The target was the LtfC/p132/Gp6 beta-sandwich domain-containing protein from Veillonella.

Target sequence: MKEYDFNLHIGQDYGLTYVIEGGGPYDGCTAIMKIRRKPDTVAILTVDGVIEGNRITFRINGNDTVNKVDAKDVHQYDAFIYNDEHSIKLGFGEVNIIQDIARH

Starting nanobody, numbered sequentially rather than by an antibody scheme: QVQLQESGGGLVQPGGSLRLSCAASGDVSKINFVGWYRQSPGKQRELVATITRGGKANHVYSVKGRFTISRENAKNAWYLQMNSLKPEDTGVYYCHAFFGRLGDSWGQGTQVTVSS

Computed backbone of the complex, before any changes:
Amino acid sequence: MKEYDFNLHIGQDYGLTYVIEGGGPYDGCTAIMKIRRKPDTVAILTVDGVIEGNRITFRINGNDTVNKVDAKDVHQYDAFIYNDEHSIKLGFGEVNIIQDIARH
Amino acid sequence: QVQLQESGGGLVQPGGSLRLSCAASGDVSKINFVGWYRQSPGKQRELVATITRGGKANHVYSVKGRFTISRENAKNAWYLQMNSLKPEDTGVYYCHAFFGRLGDSWGQGTQVTVSS
């Protein structure tokens, strides 16, 4: 698993791709990323991942961030793939929320 | 609604062993996997091990060969057997149940102290 912090500009799309070395097949797994304000709070954004072989891509839709995140706070995220045979934490980190002056 | 309660923590000398237990109450049928995390003072909670609904276990490198996660379906319970304990294993250990999009649940934590 990888610790990686990123900036999330409200209203703009953002993407993360994870590559898993070894193991598999990952067909039939579910990939999910959750963004939350603090570790023990409910997720404010939940993002489904797309699995292509050993690559898992999460696309955060900028439209989903509007009015759901707070530029005054640093948020946290984690990402997993799972099914009955797998439970892999792909990554985790902090998300810095940025409100740009020009809105899209 | 699933509630989790950890037990089995304590003070132990380096090289010693502890067995942590996580008991679940409520509807466990939606749990996709259970994990153990630990948190040292001033640090984030870090994953230690997971076990899937199908019983497949994974352990992080730093504990592989020393710790074993397991489950007992009849009791809705999960365990972490910790052998060859080191001072760096000191922390609060949390049980985590993951429900996918439905959410997740955390226990209150149990303190493990490995003192030289």
């Amino acid at each position: 698993m990888k610790e990686y912090d990123f900036n999330l500009h409200i209203g703009q799309d953002y993407g993360l791709t994870y590559v898993i070395e070894g193991g598999g097949p990952y067909d039939g797994c579910t990939a999910i990323m959750k963004i939350r304000r603090k570790p023990d709070t409910v997720a404010i954004l939940t993002v489904d991942g797309v699995i292509e072989g050993n690559r898992i891509t999460f696309r955060i839709n900028g439209n989903d961030t509007v009015n759901k995140v707070d530029a005054k706070d640093v948020h946290q995220y984690d990402a997993f793939i799972y099914n009955d045979e797998h439970s892999i934490k792909l990554g985790f980190g902090e998300v810095n929320i940025i409100q740009d002056i020009a809105r899209h | 609604q699933v509630q989790l309660q950890e037990s089995g923590g304590g003070l132990v000398q380096p090289g010693g062993s502890l067995r942590l237990s996580c008991a679940a109450s409520g509807d466990v049928s939606k749990i996709n996997f259970v994990g153990w995390y630990r948190q040292s003072p001033g640090k984030q909670r870090e994953l230690v091990a997971t076990i899937t609904r199908g019983g497949k276990a994974n352990h992080v490198y730093s504990v592989k060969g020393r710790f074993t996660i397991s489950r007992e379906n009849a009791k809705n319970a999960w365990y972490l057997q910790m052998n060859s304990l080191k001072p760096e294993d000191t922390g609060v250990y949390y049980c985590h149940a993951f429900f996918g999009r439905l959410g997740d649940s955390w226990g209150q934590g149990t303190q493990v102290t490995v003192s030289s």

All structures and binding effects below were computed, and none was measured.

Round 1 was F33M+I51R+R53Y, which, from what the model said, likely diminished binding severely. The binder's Phe33, in CDR1, had rested against the target's Phe80, Tyr82 and Ser87. In CDR2, Ile51 had only grazed target Ser87, and Arg53 had leaned on target Asp84. The variant could not be placed reliably, so there were no new contacts to read. Trading a flat ring for flexible methionine beside aromatic target residues was a plausible cause, but either partner mutation could have contributed. The starting design remained the running best.

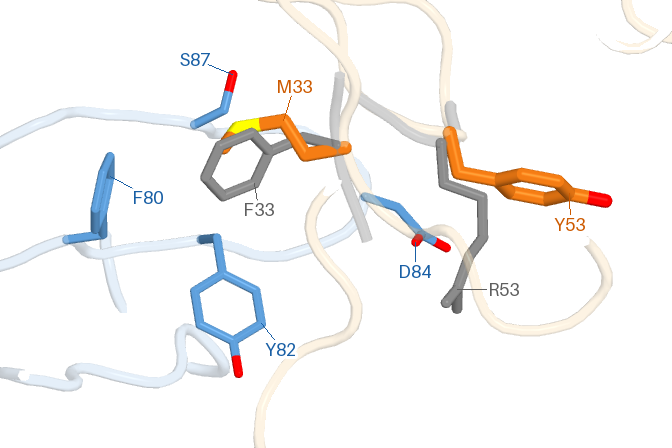
F33M and R53Y laid onto the earlier pose by target Phe80, Tyr82, Asp84 and Ser87, with old side chains in gray, new ones in orange and target residues in blue. These views use one predicted model apiece and draw its polar contacts as dashes; some don't hold up in repeat predictions, and the text doesn't count them.

In round 2, predicted binding after G54P was stronger. Gly54, in CDR2, had made a backbone-to-backbone hydrogen bond with the target's Asp84. Proline, which has no amide hydrogen to donate, packed against that residue instead. The binder's Thr52 also lost its packing on target Ser87, and Arg53 came off Asp84. Those losses made the gain hard to explain from contacts alone, though proline may have stiffened the loop in a useful shape. G54P was carried forward.

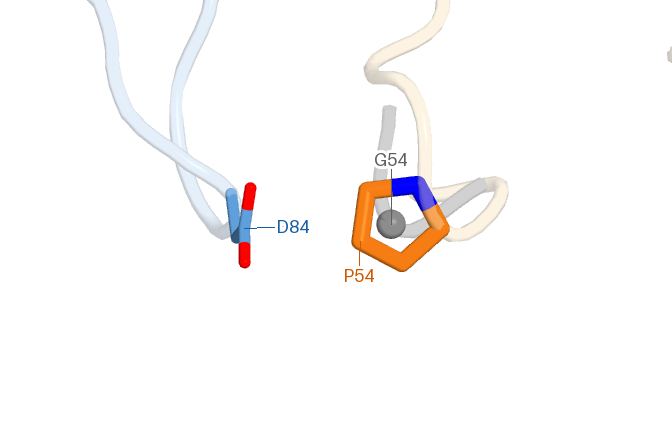
G54P next to the target's Asp84.

Swapped into the running best in round 3, N58L+F98Y boosted predicted binding. Position 58, in CDR2, only brushed the target's Ser87 and Ile88, whether it held asparagine or leucine. In CDR3, Phe98 had packed against target Ile32, Lys34, Phe80 and Tyr82, and tyrosine kept all of these but Ile32. Leucine may have suited the nonpolar Ile88, and tyrosine preserved the ring while adding a polar tip, but the contacts showed no clear source for the gain. Both mutations were kept, with neither tested alone.

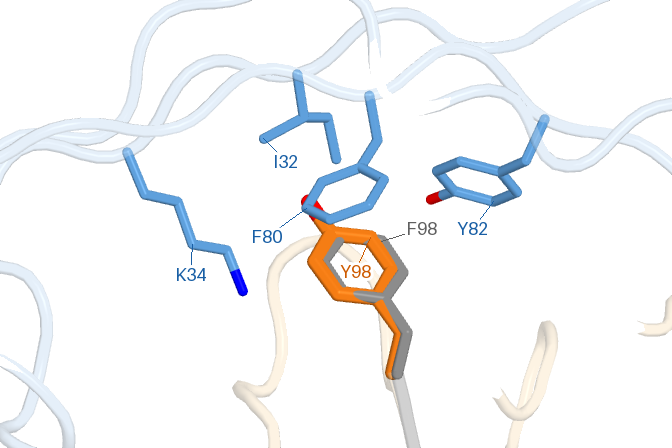
F98Y among the target's Ile32, Lys34, Phe80 and Tyr82.

Round 4 tried N32R+Y98N+R101Y, and the model suggested a large drop in binding. The binder's Asn32, in CDR1, had sat against target Tyr82, and Tyr98 had covered Lys34, Phe80 and Tyr82. Arg101, in CDR3, had packed on target Ile32 and formed a salt bridge with Asp48. No dependable pose emerged. The variant removed a central ring and a charge pair while putting a long side chain at 32, and any of these could have hurt. It was discarded.

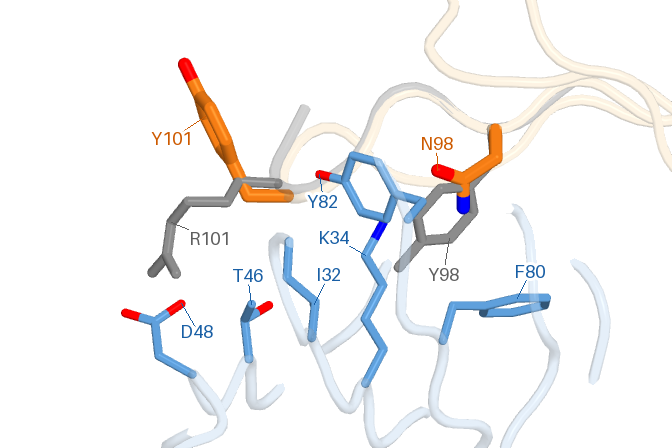
R101Y and Y98N overlaid on the earlier pose, with target Ile32, Lys34, Thr46, Asp48, Phe80 and Tyr82.

With N32A+K56S+G103P in round 5, binding was expected to be stronger. Ala32 still touched the target's Tyr82, so that contact did not need an amide. In CDR2, Lys56 had only packed on target Glu85, whereas serine also hydrogen-bonded to its backbone. In CDR3, Gly103 had made a backbone hydrogen bond to target Lys34, and proline instead packed on Val42.

The neighbouring binder residues adjusted too. Leu102 picked up a backbone hydrogen bond to Lys34, Asp104 gained a salt bridge with it, and Arg101 moved its packing from target Ile32 to Thr46. A better-seated CDR3 and the new serine bond were both reasonable explanations, but their shares could not be separated. All three mutations joined the running best.

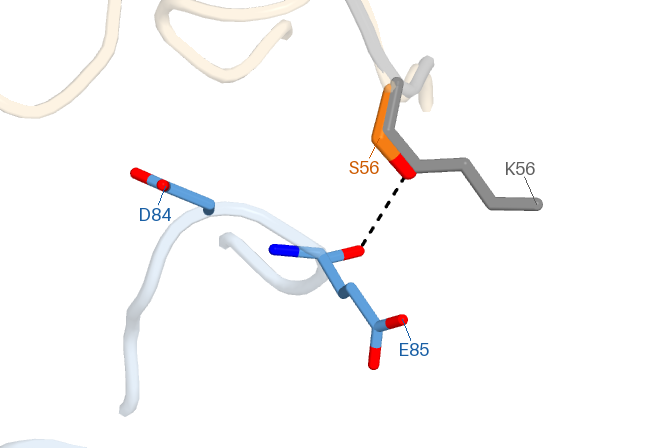
K56S beside the target's Asp84 and Glu85.

Introduced in round 6, F33L+T50I+L58N sharply impaired predicted binding. Phe33 had been lying on the target's Phe80, Tyr82 and Ser87. Thr50, in CDR2, had hydrogen-bonded to both the backbone and the side chain of Ser87, and Leu58 had by now settled against target Ile88. The model found no convincing placement for the variant. Losing a ring, a hydroxyl and a nonpolar contact around the same target strand may have been too much, and none of the mutations was kept.

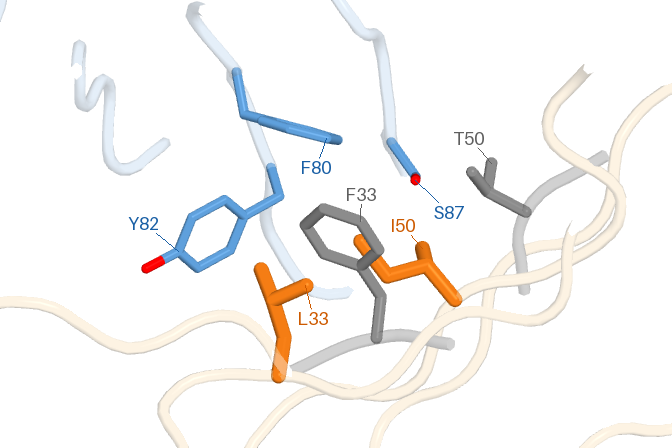
F33L and T50I near the target's Phe80, Tyr82 and Ser87.

According to the model, round 7's P54K+G100V likely weakened binding a great deal. Lys54 packed on the target's Asp84 as proline had, with no salt bridge despite the opposite charges. Gly100, in CDR3, had hydrogen-bonded through its backbone to target Lys34. Valine packed on Ile32 and Tyr82 instead, while the binder's Phe99 took up a backbone bond to Lys34 and Thr52 reached target Glu85.

Meanwhile, Tyr98 came off Tyr82, Ser56 lost its bond to the Glu85 backbone, and framework Arg45 lost its salt bridge with target Asp40. Valine may have crowded Tyr98, or CDR2 may have missed its proline. The pair was dropped.

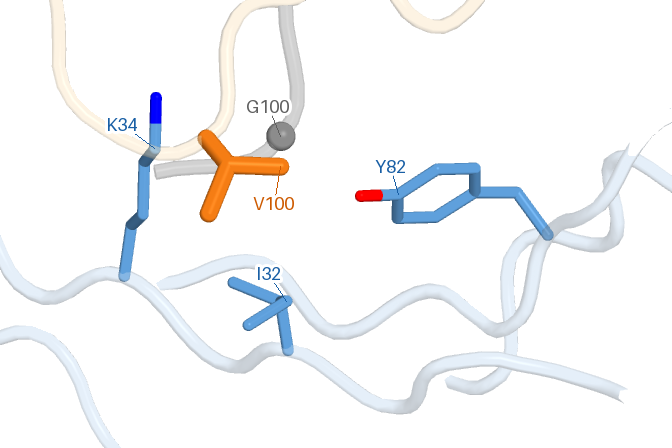
G100V with the target's Ile32, Lys34 and Tyr82.

Round 8 tested F33L alone, and computed binding was much weaker. With leucine replacing the ring that had lain on target Phe80, Tyr82 and Ser87, no trustworthy pose remained. Leucine is hydrophobic too, so the site apparently needed the breadth or flatness of an aromatic ring. This mutation would have been enough to account for round 6, and it fitted the result with methionine in round 1. Phe33 stayed.

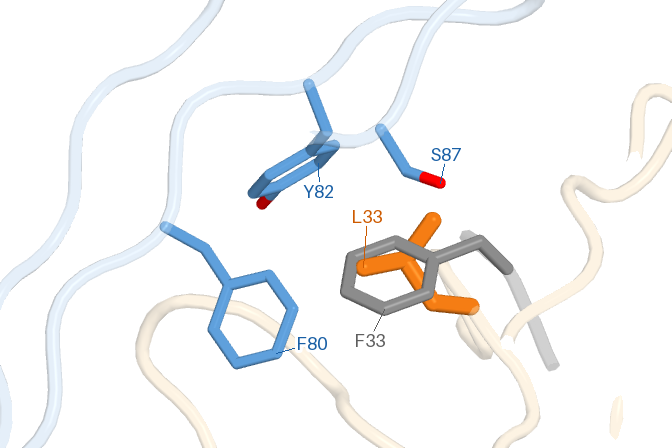
F33L against the target's Phe80, Tyr82 and Ser87.

Placed in the running best for round 9, I51N+L58I+Y98N heavily reduced predicted binding. The binder's Ile51 had hardly reached target Ser87, Leu58 had packed on Ile88, and Tyr98 had spanned Lys34, Phe80 and Tyr82. The variant's position on the target was uncertain. Y98N, shared with round 4, was a natural suspect. However, position 51 usually faces a nanobody's core, so asparagine there might also have unsettled CDR2. Nothing was carried forward.

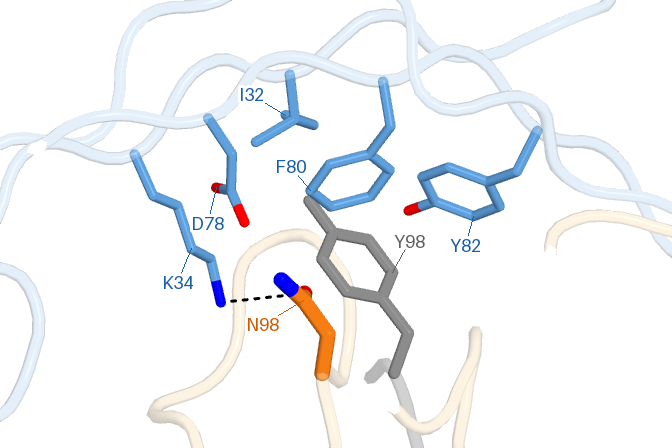
Y98N amid the target's Ile32, Lys34, Asp78, Phe80 and Tyr82.

Round 10 brought Y98R+D104Q, which the model indicated would greatly diminish binding. Tyr98 had packed partly on the target's Lys34, while the binder's Asp104 had formed salt bridges with Lys34 and Arg36, although it also sat near the like-charged Asp78. No reliable complex was obtained. Adding a positive charge and removing a negative one near these basic residues probably outweighed any relief from Asp78, and the ring at 98 was gone as well. The running best stood.

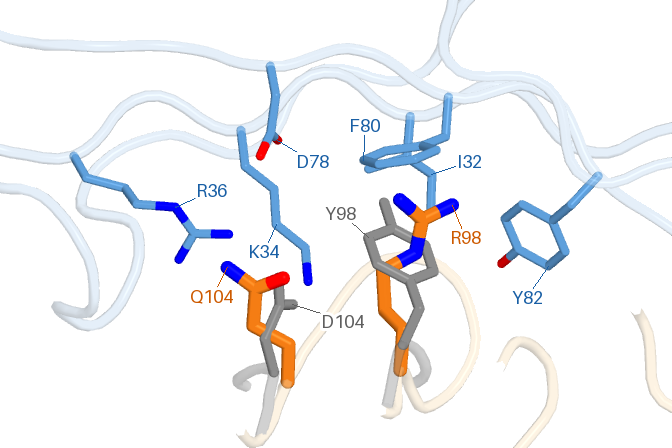
Y98R and D104Q superimposed on the earlier pose, with target Ile32, Lys34, Arg36, Asp78, Phe80 and Tyr82.

After Y98I+G100P+R101G in round 11, modelled binding was far weaker. These CDR3 mutations replaced the ring on target Phe80 and Tyr82, the glycine whose backbone bonded to Lys34, and the arginine that packed on Thr46 and paired with Asp48. The model could not settle on a pose, so the damage could not be apportioned. Still, isoleucine joined asparagine and arginine as non-aromatic residues at 98 seen only in variants that lost their pose. The set was rejected.

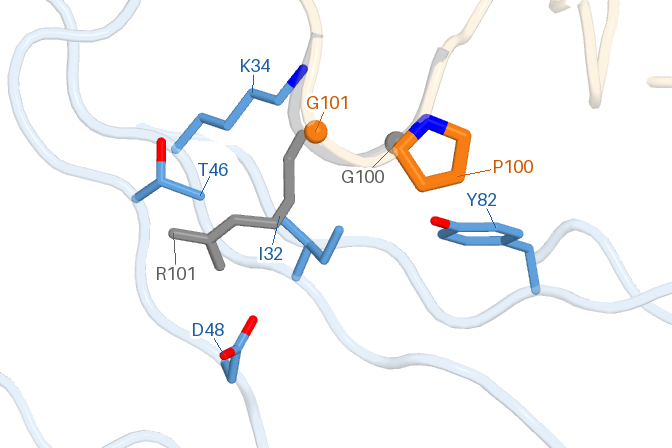
R101G and G100P laid onto the earlier pose, near target Ile32, Lys34, Thr46, Asp48 and Tyr82.

Made on its own in round 12, T52K badly impaired predicted binding. Thr52, in CDR2, had hydrogen-bonded to the backbone of the target's Asp84 and packed on Asp84 and His86. Lysine lay against Asp84 and Glu85 without forming a salt bridge. The binder's Arg53 gained a bond to the Asp84 backbone and packing on Glu85, and its Gln44 bonded to target Glu94.

In exchange, Thr50 lost its bond to the Ser87 backbone, Pro54 came off Asp84, and Ser56 stopped packing on Glu85. The long side chain seemed to have disturbed a close fit that charge could not make up for. Thr52 was retained.

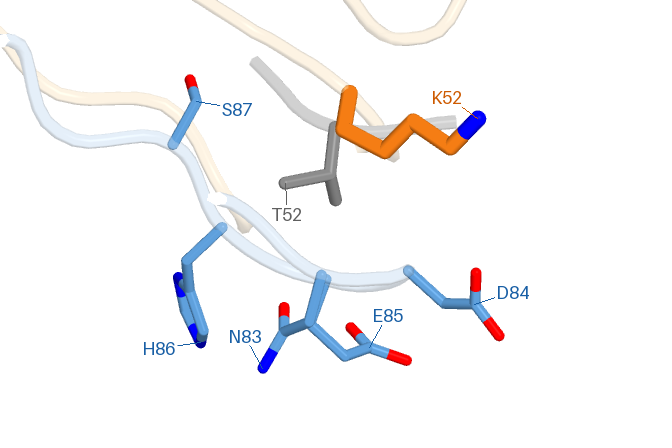
T52K alongside the target's Asn83, Asp84, Glu85, His86 and Ser87.

From what the model said, P54S+L58D+Y98F in round 13 likely diminished binding. Where Pro54 had packed on the target's Asp84, serine hydrogen-bonded to its backbone. Asp58 gave up leucine's packing on target Ile88 and only skimmed Ser87. Phe98 kept tyrosine's contacts and regained Ile32. Elsewhere in the binder, Thr52 added packing on Glu85 and Ser87, while Ser56 lost its bond to the Glu85 backbone. As in round 2, hydrogen bonding at 54 did not go with the better design, although the other mutations could have caused this decline. The variant was set aside.

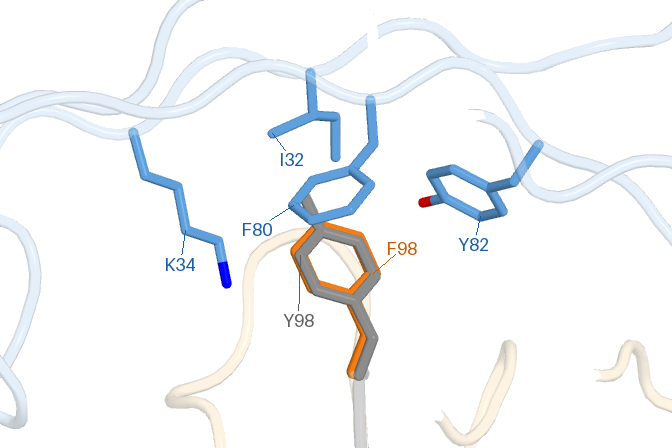
Y98F facing the target's Ile32, Lys34, Phe80 and Tyr82.

Predicted binding after L102D, in round 14, was about the same. This CDR3 position hydrogen-bonded to the target's Lys34 through its backbone, and aspartate did so just as leucine had. The new charge found no partner, which suggested that the side chain mattered little. Leu102 stayed in the running best.

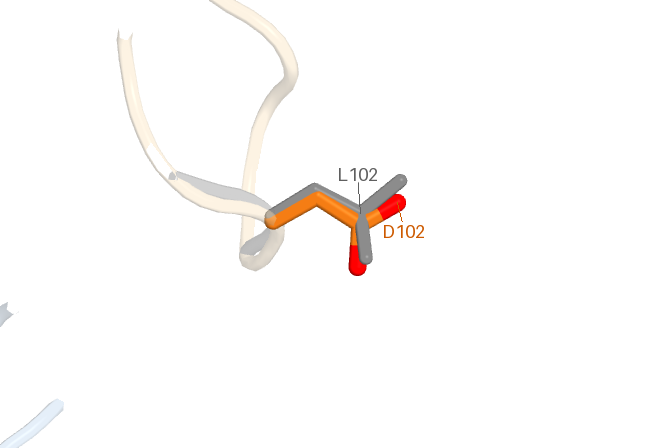
L102D, with no target residue close enough to be drawn.

Swapped in during round 15, T50I+L58T+Y98F lowered predicted binding. Ile50 could not make threonine's hydrogen bonds to the target's Ser87 and made only glancing contact with Phe80, Ser87 and Lys89. Thr58 left target Ile88, Phe98 again added Ile32, and the binder's Ser56 lost its packing on Glu85. A looser hold on the Ser87 and Ile88 stretch was a plausible reason, though the return to phenylalanine could not be ruled out. None of these mutations was adopted.

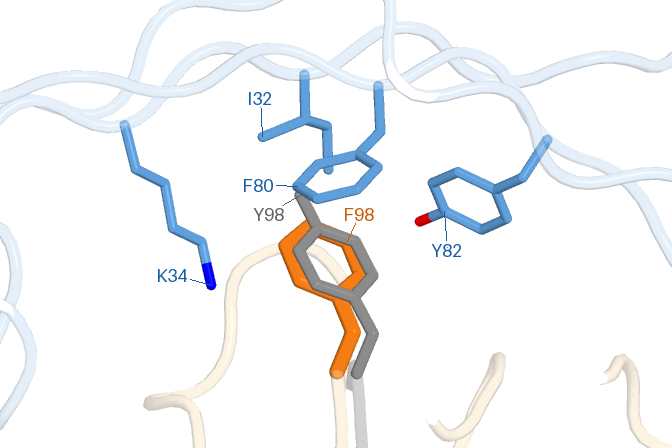
Y98F with target Ile32, Lys34, Phe80 and Tyr82 around it.

Round 16 was T50N, which the model said likely had little effect on binding. Asparagine kept threonine's hydrogen bond to the backbone of target Ser87 and replaced the side-chain bond with packing. That pointed to the backbone bond as the more useful one, consistent with the declines in the variants carrying isoleucine here. Thr50 was left in place.

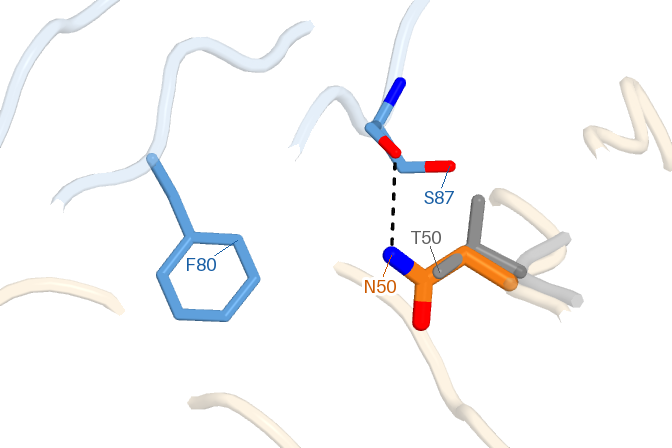
T50N by the target's Phe80 and Ser87.

The overall best was the round 5 design, carrying N32A+G54P+K56S+N58L+F98Y+G103P. Its predicted binding was far stronger than the starting design's, and its interface was modelled with confidence.

Final sequence: QVQLQESGGGLVQPGGSLRLSCAASGDVSKIAFVGWYRQSPGKQRELVATITRPGSALHVYSVKGRFTISRENAKNAWYLQMNSLKPEDTGVYYCHAYFGRLPDSWGQGTQVTVSS

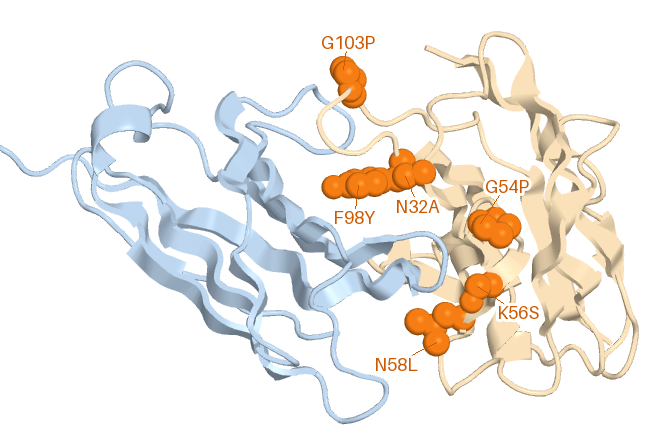
The whole final complex, with the target in pale blue, the binder in pale orange and side chains that differ from the start as orange spheres.

For this target, the predictions favored aromatic rings at binder positions 33 and 98, packed on the target's Phe80 and Tyr82. The evidence was direct for Phe33, while that for a ring at 98 came from combined mutations. Along the target's Asp84 to Ile88, they favored a compact CDR2: threonine or asparagine at 50 and threonine at 52 to bond with the target backbone, and proline at 54. Ser56 and Leu58 also belonged to the best design, as did Ala32 in CDR1, though none was tested alone.

In CDR3, the preferred design used the backbones of Gly100 and Leu102 to hold target Lys34, with Pro103 on Val42 and room for either leucine or aspartate at 102. Its charges were matched to the target's: Arg101 with Asp48, Asp104 with Lys34 and Arg36, and framework Arg45 with Asp40. Framework Leu47 added packing on target Met1 and Lys89.

The predictions argued most clearly against leucine at 33 and lysine at 52, even though the latter faced an acidic loop. More tentatively, they disfavored non-aromatic residues at 98, isoleucine at 50, replacing Pro54 or Gly100, and removing the charges at 101 and 104.